Side-chain substitutions in a minibinder against a cupin protein

The target was the cupin type-2 domain-containing protein of Puia dinghuensis.

Target sequence: MNKIIQTAPPLAGNAMGLTKGDFWVAEWQDPGGPPGPPRYIAPLHIHHKDDEAWYVLEGSLCVQSGDAIVEAHAGAGVFVPKGTPHTYWNPSQQKTRYLLIMTAKIYSLIRDIHEMTDRSPARLKALFEKYDSELLG

Starting binder sequence: MDFYKFLIHNYIMQLYSLAQQAKKYGKKGSEEIDELYDEVTDEFIDKSVDYIEKNEPTEEEAYEELSKIMNKTSEEFIEKLKK

In silico complex, binder last:
């Protein structure tokens, strides 16, 4: 059954996609924090077979891709190709809202992370490996 | 996907990132860091779930309060990592 999926603004943690579809889009938010070293939203990791992208709706988002760091502001996006180590963070003290655009495999990884009961580092590393991904540390 | 689970688990991934940095640049061994990570993630979850169950917050209220809980948890974790 093909359904048109429309979320209320903001997506509010809801993901847009189909179970057997090719890609998913989720809207997420980071409130910002005090000045200091990056508060990485995700650990440094790699998706060996899957691309991933961000599109900023409000505020800004820093994305590290390999050795490069890019700061995207509202209306800009960042694309990280498969096989590239990456992480990202909100560099500011203010809210950022952004879309995460990902393959169905990476959405499945995120969903399984959200359902974990044992969140030990060994269990998390095993879960990333299940989805052709790797936590780097 | 449950919104509160989404938010809690995103913050747990930030705590994992702190542990990852500590293993790379800190003086403590990986096993000790993992034990501290397990301790602080359990504490963060307990405090966050308690807040959610008592207040039934809106999404904006949850973002605001859980960020405060996370900031305190991060400060505690950083202090433990230094000792």

All structures and binding outcomes were computed from models rather than measured.

Round 1. The binder received Tyr11 to Asp, Gln20 to Arg and Glu60 to Tyr. Gln20 had hydrogen-bonded to the backbone of target Leu44 and Leu136, Tyr11 had grazed target Pro31, and Glu60 had no stable contact. Predicted binding deteriorated sharply relative to the parent sequence, the best design so far. No reliable complex emerged, leaving the cause unresolved.

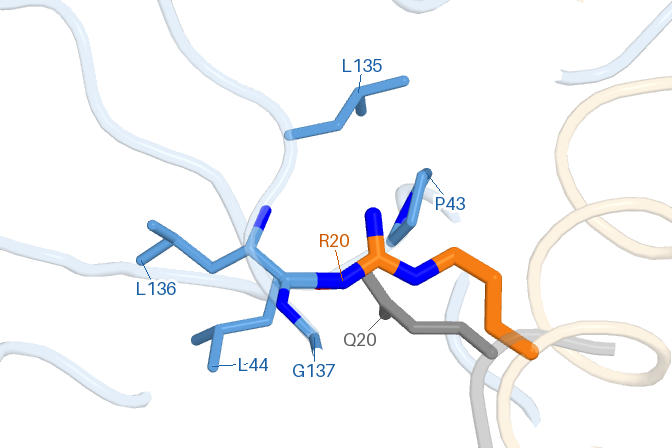
Gln20 to Arg near target Leu44 and Leu136, with the old side chain gray, the new one orange and target residues blue. These views use one predicted model apiece and draw its polar contacts as dashes; the text counts only contacts that most of the models share.

Round 2. The substitutions were Met1 to Trp, Gln14 to His and Asp38 to Ser. On the target, Met1 had touched Arg111 and His114, Gln14 had hydrogen-bonded to Asp30, and Asp38 had brushed Ser120 and Pro121. Incorporating them was predicted to reduce affinity. His14 moved to target Arg39 and the Tyr40 backbone, while Trp1 and Ser38 made no lasting contact; any of these changes could have contributed.

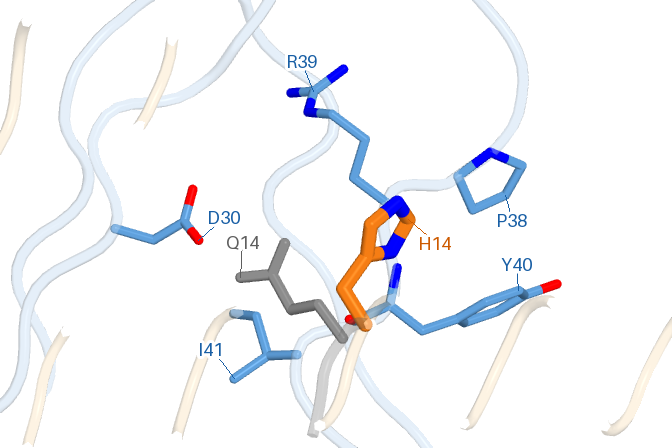
Gln14 to His beside target Asp30, Arg39 and Tyr40.

Round 3. Lys5 to Arg and Lys23 to Tyr replaced residues lying, respectively, at the edge of target His114 and near the like-charged target Lys125. The pair left the modelled association essentially unaltered, and the parent sequence was retained. Both new residues made only marginal contact, and relieving the charge repulsion brought no evident benefit.

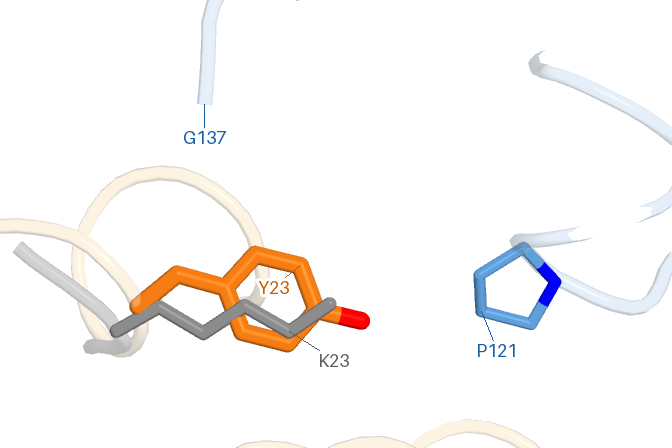
Lys23 to Tyr near target Pro121 and Gly137.

Round 4. Ser67 to Leu changed a third-helix residue resting against target Pro31. Predicted binding deteriorated greatly. The complex could not be modelled reliably, but leucine may have been too bulky beside this target loop.

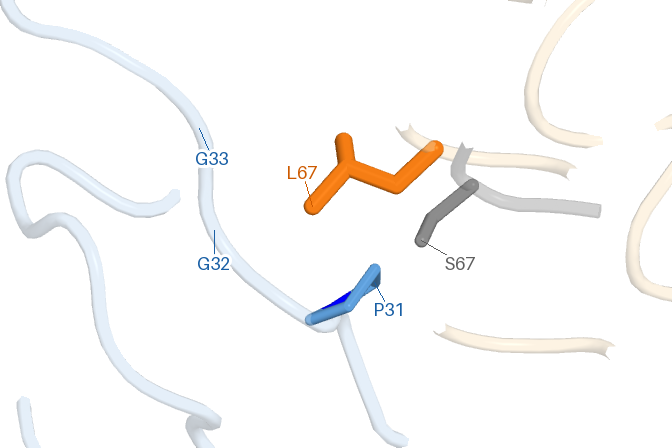
Ser67 to Leu beside target Pro31, Gly32 and Gly33.

Round 5. Tyr16 to Ile was combined with Tyr63 to Asn. Tyr16 had contacted target Pro43, Pro121, Leu124 and Leu135 and hydrogen-bonded to the Gly137 backbone; Tyr63 had leaned on target Gln29. Incorporating both was predicted to lower affinity. Ile16 reached only Pro43 and Leu124, and Asn63 scarcely met Gln29, suggesting that the shorter side chains covered too little surface.

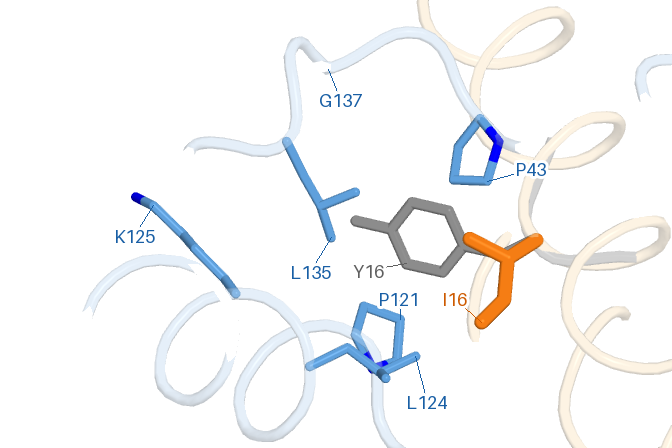
Tyr16 to Ile among target Pro43, Pro121, Leu124 and Leu135.

Round 6. Asn10 to His altered a residue in slight contact with target Trp28, Ile41 and His114. It greatly strengthened the modelled association and entered the parent sequence. His10 hydrogen-bonded to target Asp30 and lay against Ile41, so its ring probably filled space that asparagine had left open while offering the carboxylate a donor.

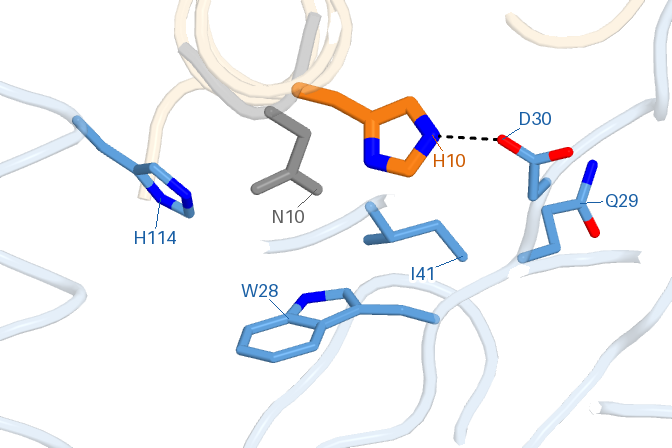
Asn10 to His near target Trp28, Asp30 and Ile41.

Round 7. Gln14 to His was made alone, at a residue that had hydrogen-bonded to target Asp30 and touched Arg39. Predicted binding deteriorated sharply. His14 kept the Arg39 contact but bonded to the target Tyr40 backbone instead, and binder His10 lost its packing against Asp30. Weaker engagement of Asp30 may have been costly in this sequence.

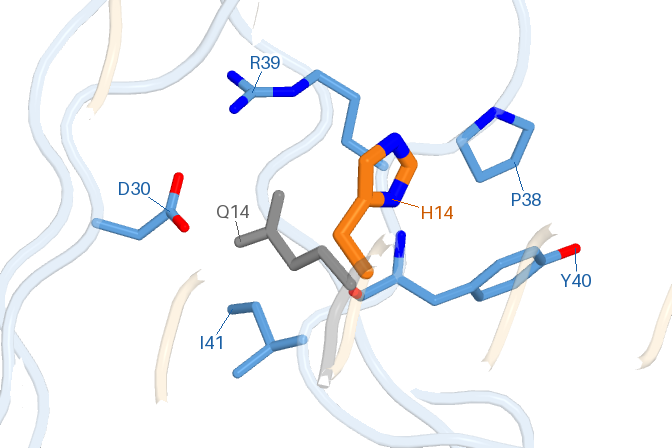
Gln14 to His between target Asp30 and Tyr40.

Round 8. His9 to Asn was paired with Gln14 to His. His9 had hydrogen-bonded to target Arg119 and the backbone of His114 and Met116, and Gln14 to target Asp30. Incorporating the pair was predicted to boost affinity, and both were carried forward. Asn9 kept those bonds and added one to the target Ile113 backbone, while His14 sat as in round 7. Comparing the two rounds pointed to Asn9, whose compact amide apparently suited this stretch of exposed backbone.

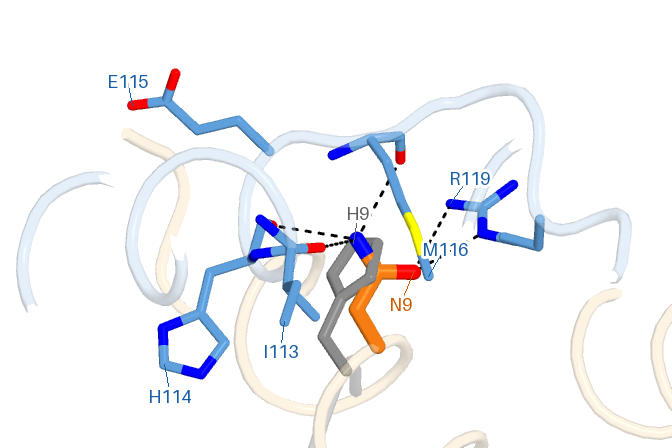
His9 to Asn beside target Ile113, His114, Met116 and Arg119.

Round 9. Ser67 to Lys replaced a serine that now hydrogen-bonded to target Arg39. Relative to the parent sequence, it greatly weakened the modelled association. Lys67 bonded to the target Pro31 backbone but lost Arg39. Taken with the leucine variant, this suggested a need for a small side chain, and a positive charge near arginine may have added to the penalty.

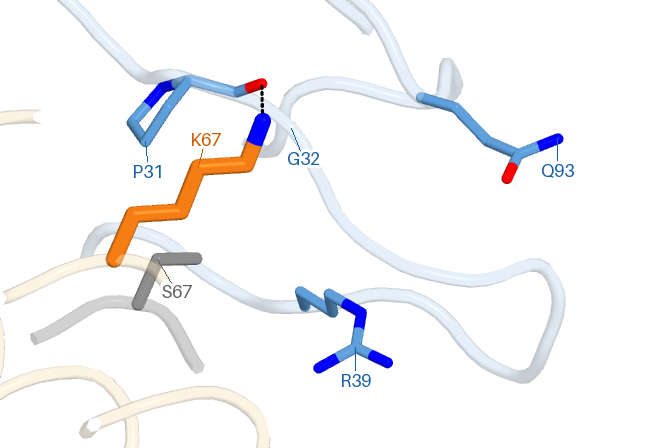
Ser67 to Lys near target Pro31 and Arg39.

Round 10. The substitutions were Asn9 to Phe, Met13 to Phe and His14 to Gln. On the target, Asn9 had bonded to Arg119 and the nearby backbone, Met13 had nestled among Pro43, Ile113 and Leu124, and His14 had engaged Arg39 and Tyr40. Predicted binding deteriorated markedly. Phe13 kept the same partners and Gln14 made only faint contact, while Phe9 lost all the hydrogen bonds of Asn9, a plausible though not isolated cause.

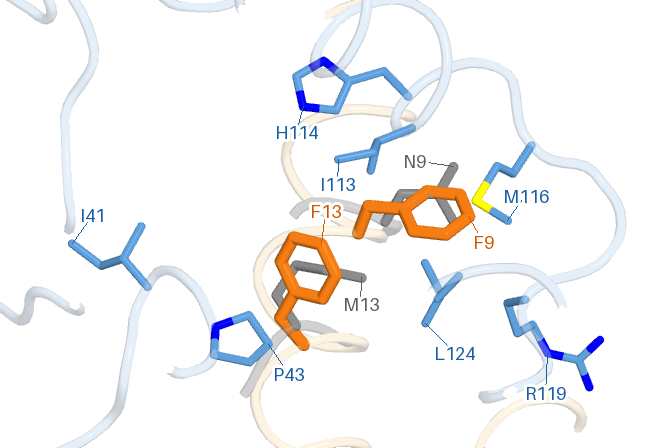
Met13 to Phe and Asn9 to Phe near target Pro43, Ile113, His114 and Arg119.

Round 11. His14 to Glu, Glu64 to Leu and Met70 to Asp were introduced together. His14 had engaged target Arg39 and Tyr40, Met70 had grazed Arg39, and Glu64 had no stable partner. Incorporating them was predicted to reduce affinity greatly. Both new acids formed salt bridges with Arg39, but Glu14 also lay near target Asp30, and Leu64 remained unengaged. Repulsion, or the loss of a methionine that may have supported the binder's fold, could have outweighed the bridges.

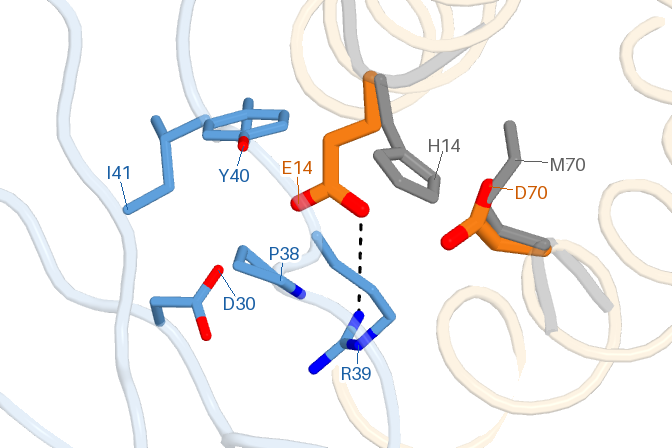
His14 to Glu and Met70 to Asp near target Asp30 and Arg39.

Round 12. Asn9 to Ile changed the residue bonded to target Arg119 and the backbone of Ile113, His114 and Met116. It greatly weakened the modelled association. No trustworthy complex was obtained, but isoleucine, like phenylalanine, lacks the side-chain hydrogen bonding that histidine and asparagine had supplied.

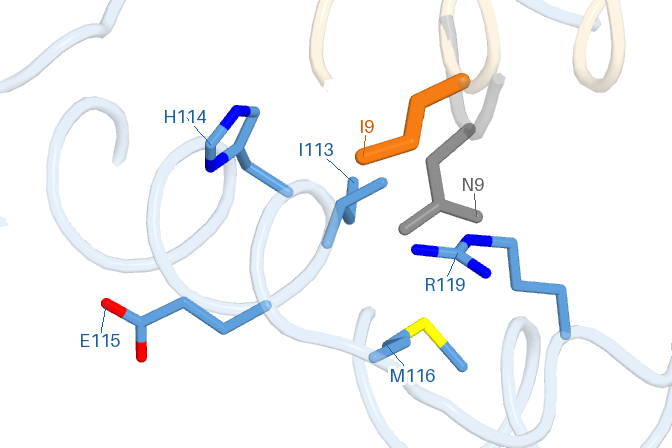
Asn9 to Ile beside target Ile113, His114, Met116 and Arg119.

Round 13. The binder received Ile12 to Val, Asp38 to Asn and Ile45 to Ala. Both isoleucines had pressed against target Arg119, and Asp38 had brushed target Ser120 and Pro121. Predicted binding improved, and all three joined the parent sequence. Val12 still met Arg119, Ala45 only skimmed it, and Asn38 stayed peripheral. Smaller neighbours may have accommodated the arginine better, although the contacts gave no clear explanation.

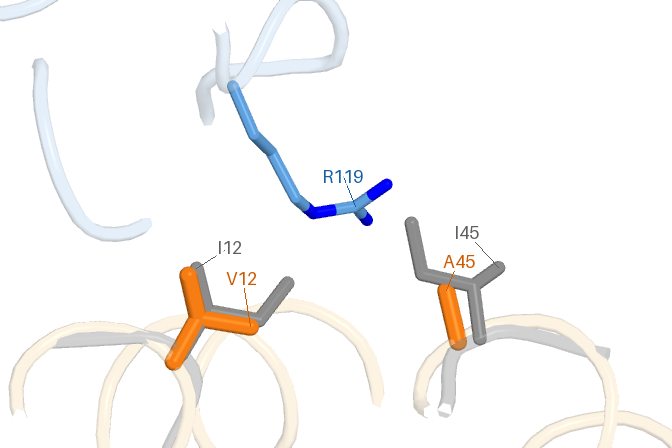
Ile12 to Val and Ile45 to Ala around target Arg119.

Round 14. His14 to Ile, Gln20 to Tyr and Gln21 to Met replaced residues hydrogen-bonded, respectively, to target Tyr40, to the Leu44 and Leu136 backbone, and again to Tyr40. Incorporating them was predicted to cut affinity sharply. Ile14 touched only target Arg39, Tyr20 rested on Leu136 and Gly137, and Met21 disengaged. Nonpolar contact evidently failed to replace the lost hydrogen bonds.

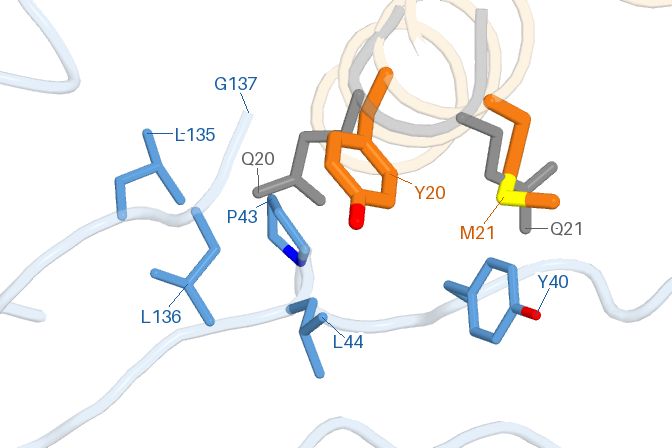
Gln20 to Tyr and Gln21 to Met near target Tyr40, Leu44 and Leu136.

Round 15. Asp34 to Asn and Tyr37 to Ile changed second-helix residues lying against target Pro121; Tyr37 had also met Ser120 and bonded to the Arg119 backbone. The pair weakened the modelled association. Asn34 kept its contact, whereas Ile37 only just reached Pro121, making loss of the tyrosine ring and hydroxyl the likelier cause.

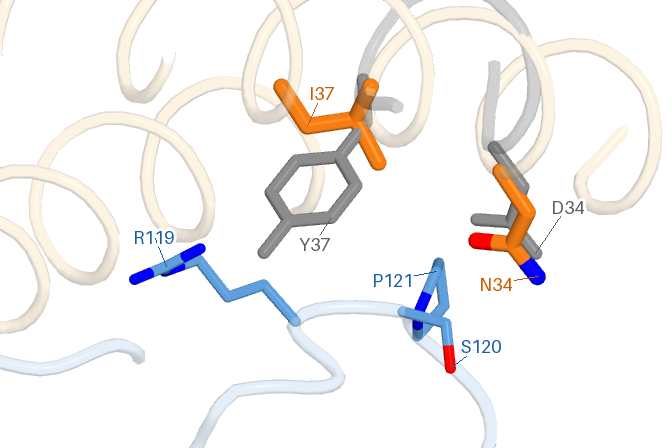
Tyr37 to Ile and Asp34 to Asn beside target Arg119, Ser120 and Pro121.

Round 16. Phe6 to Thr altered a residue resting on target Trp28 and His114. Predicted binding persisted almost unchanged, and the parent sequence was retained. Thr6 touched both partners, suggesting that a ring was dispensable here. Binder His10 lost its bond to target Asp30 but gained contact with Trp28, which may have compensated.

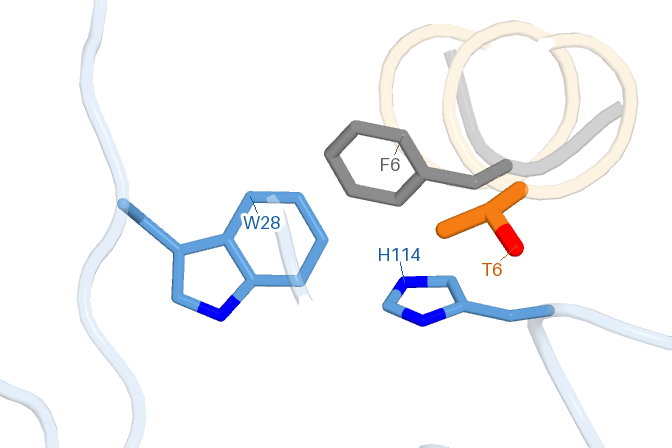
Phe6 to Thr against target Trp28 and His114.

The best design came from round 13 and was predicted to bind far better than the start. It carried His9 to Asn, Asn10 to His, Ile12 to Val, Gln14 to His, Asp38 to Asn and Ile45 to Ala.

Final binder sequence: MDFYKFLINHYVMHLYSLAQQAKKYGKKGSEEIDELYNEVTDEFADKSVDYIEKNEPTEEEAYEELSKIMNKTSEEFIEKLKK

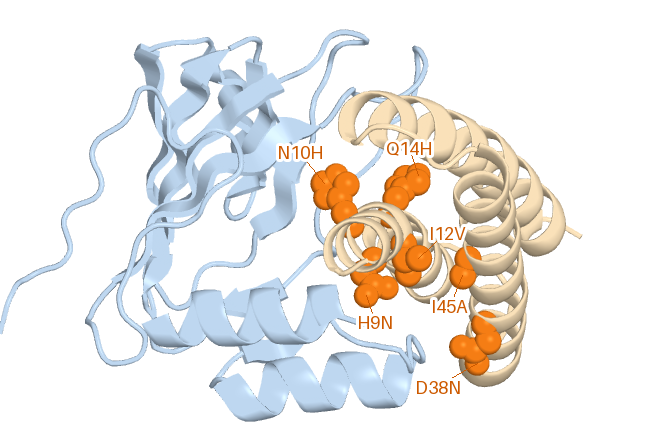
The final complex, with the target pale blue, the binder pale orange and side chains differing from the start as orange spheres.

The predictions favored an interface carried mainly by the binder's first helix. The clearest preferences were a compact amide at position 9, facing the target backbone from Ile113 to Met116, and histidine at position 10, beside target Asp30. The third helix needed a small residue at position 67, where serine bonded to target Arg39.

Combined substitutions gave less certain support for tyrosines at binder positions 16 and 37 around target Pro121, hydrogen-bonding glutamines at 20 and 21, and smaller side chains at 12 and 45 beside target Arg119. Binder Met13 occupied a hydrophobic patch but was never varied alone, His14 was favorable only in company with Asn9, and positions 5, 6 and 23 tolerated the changes tried. The predictions argued against hydrophobic residues at position 9, bulk at 67, trading hydrogen bonds for nonpolar contact, and probably acids that reach target Arg39 only by approaching Asp30.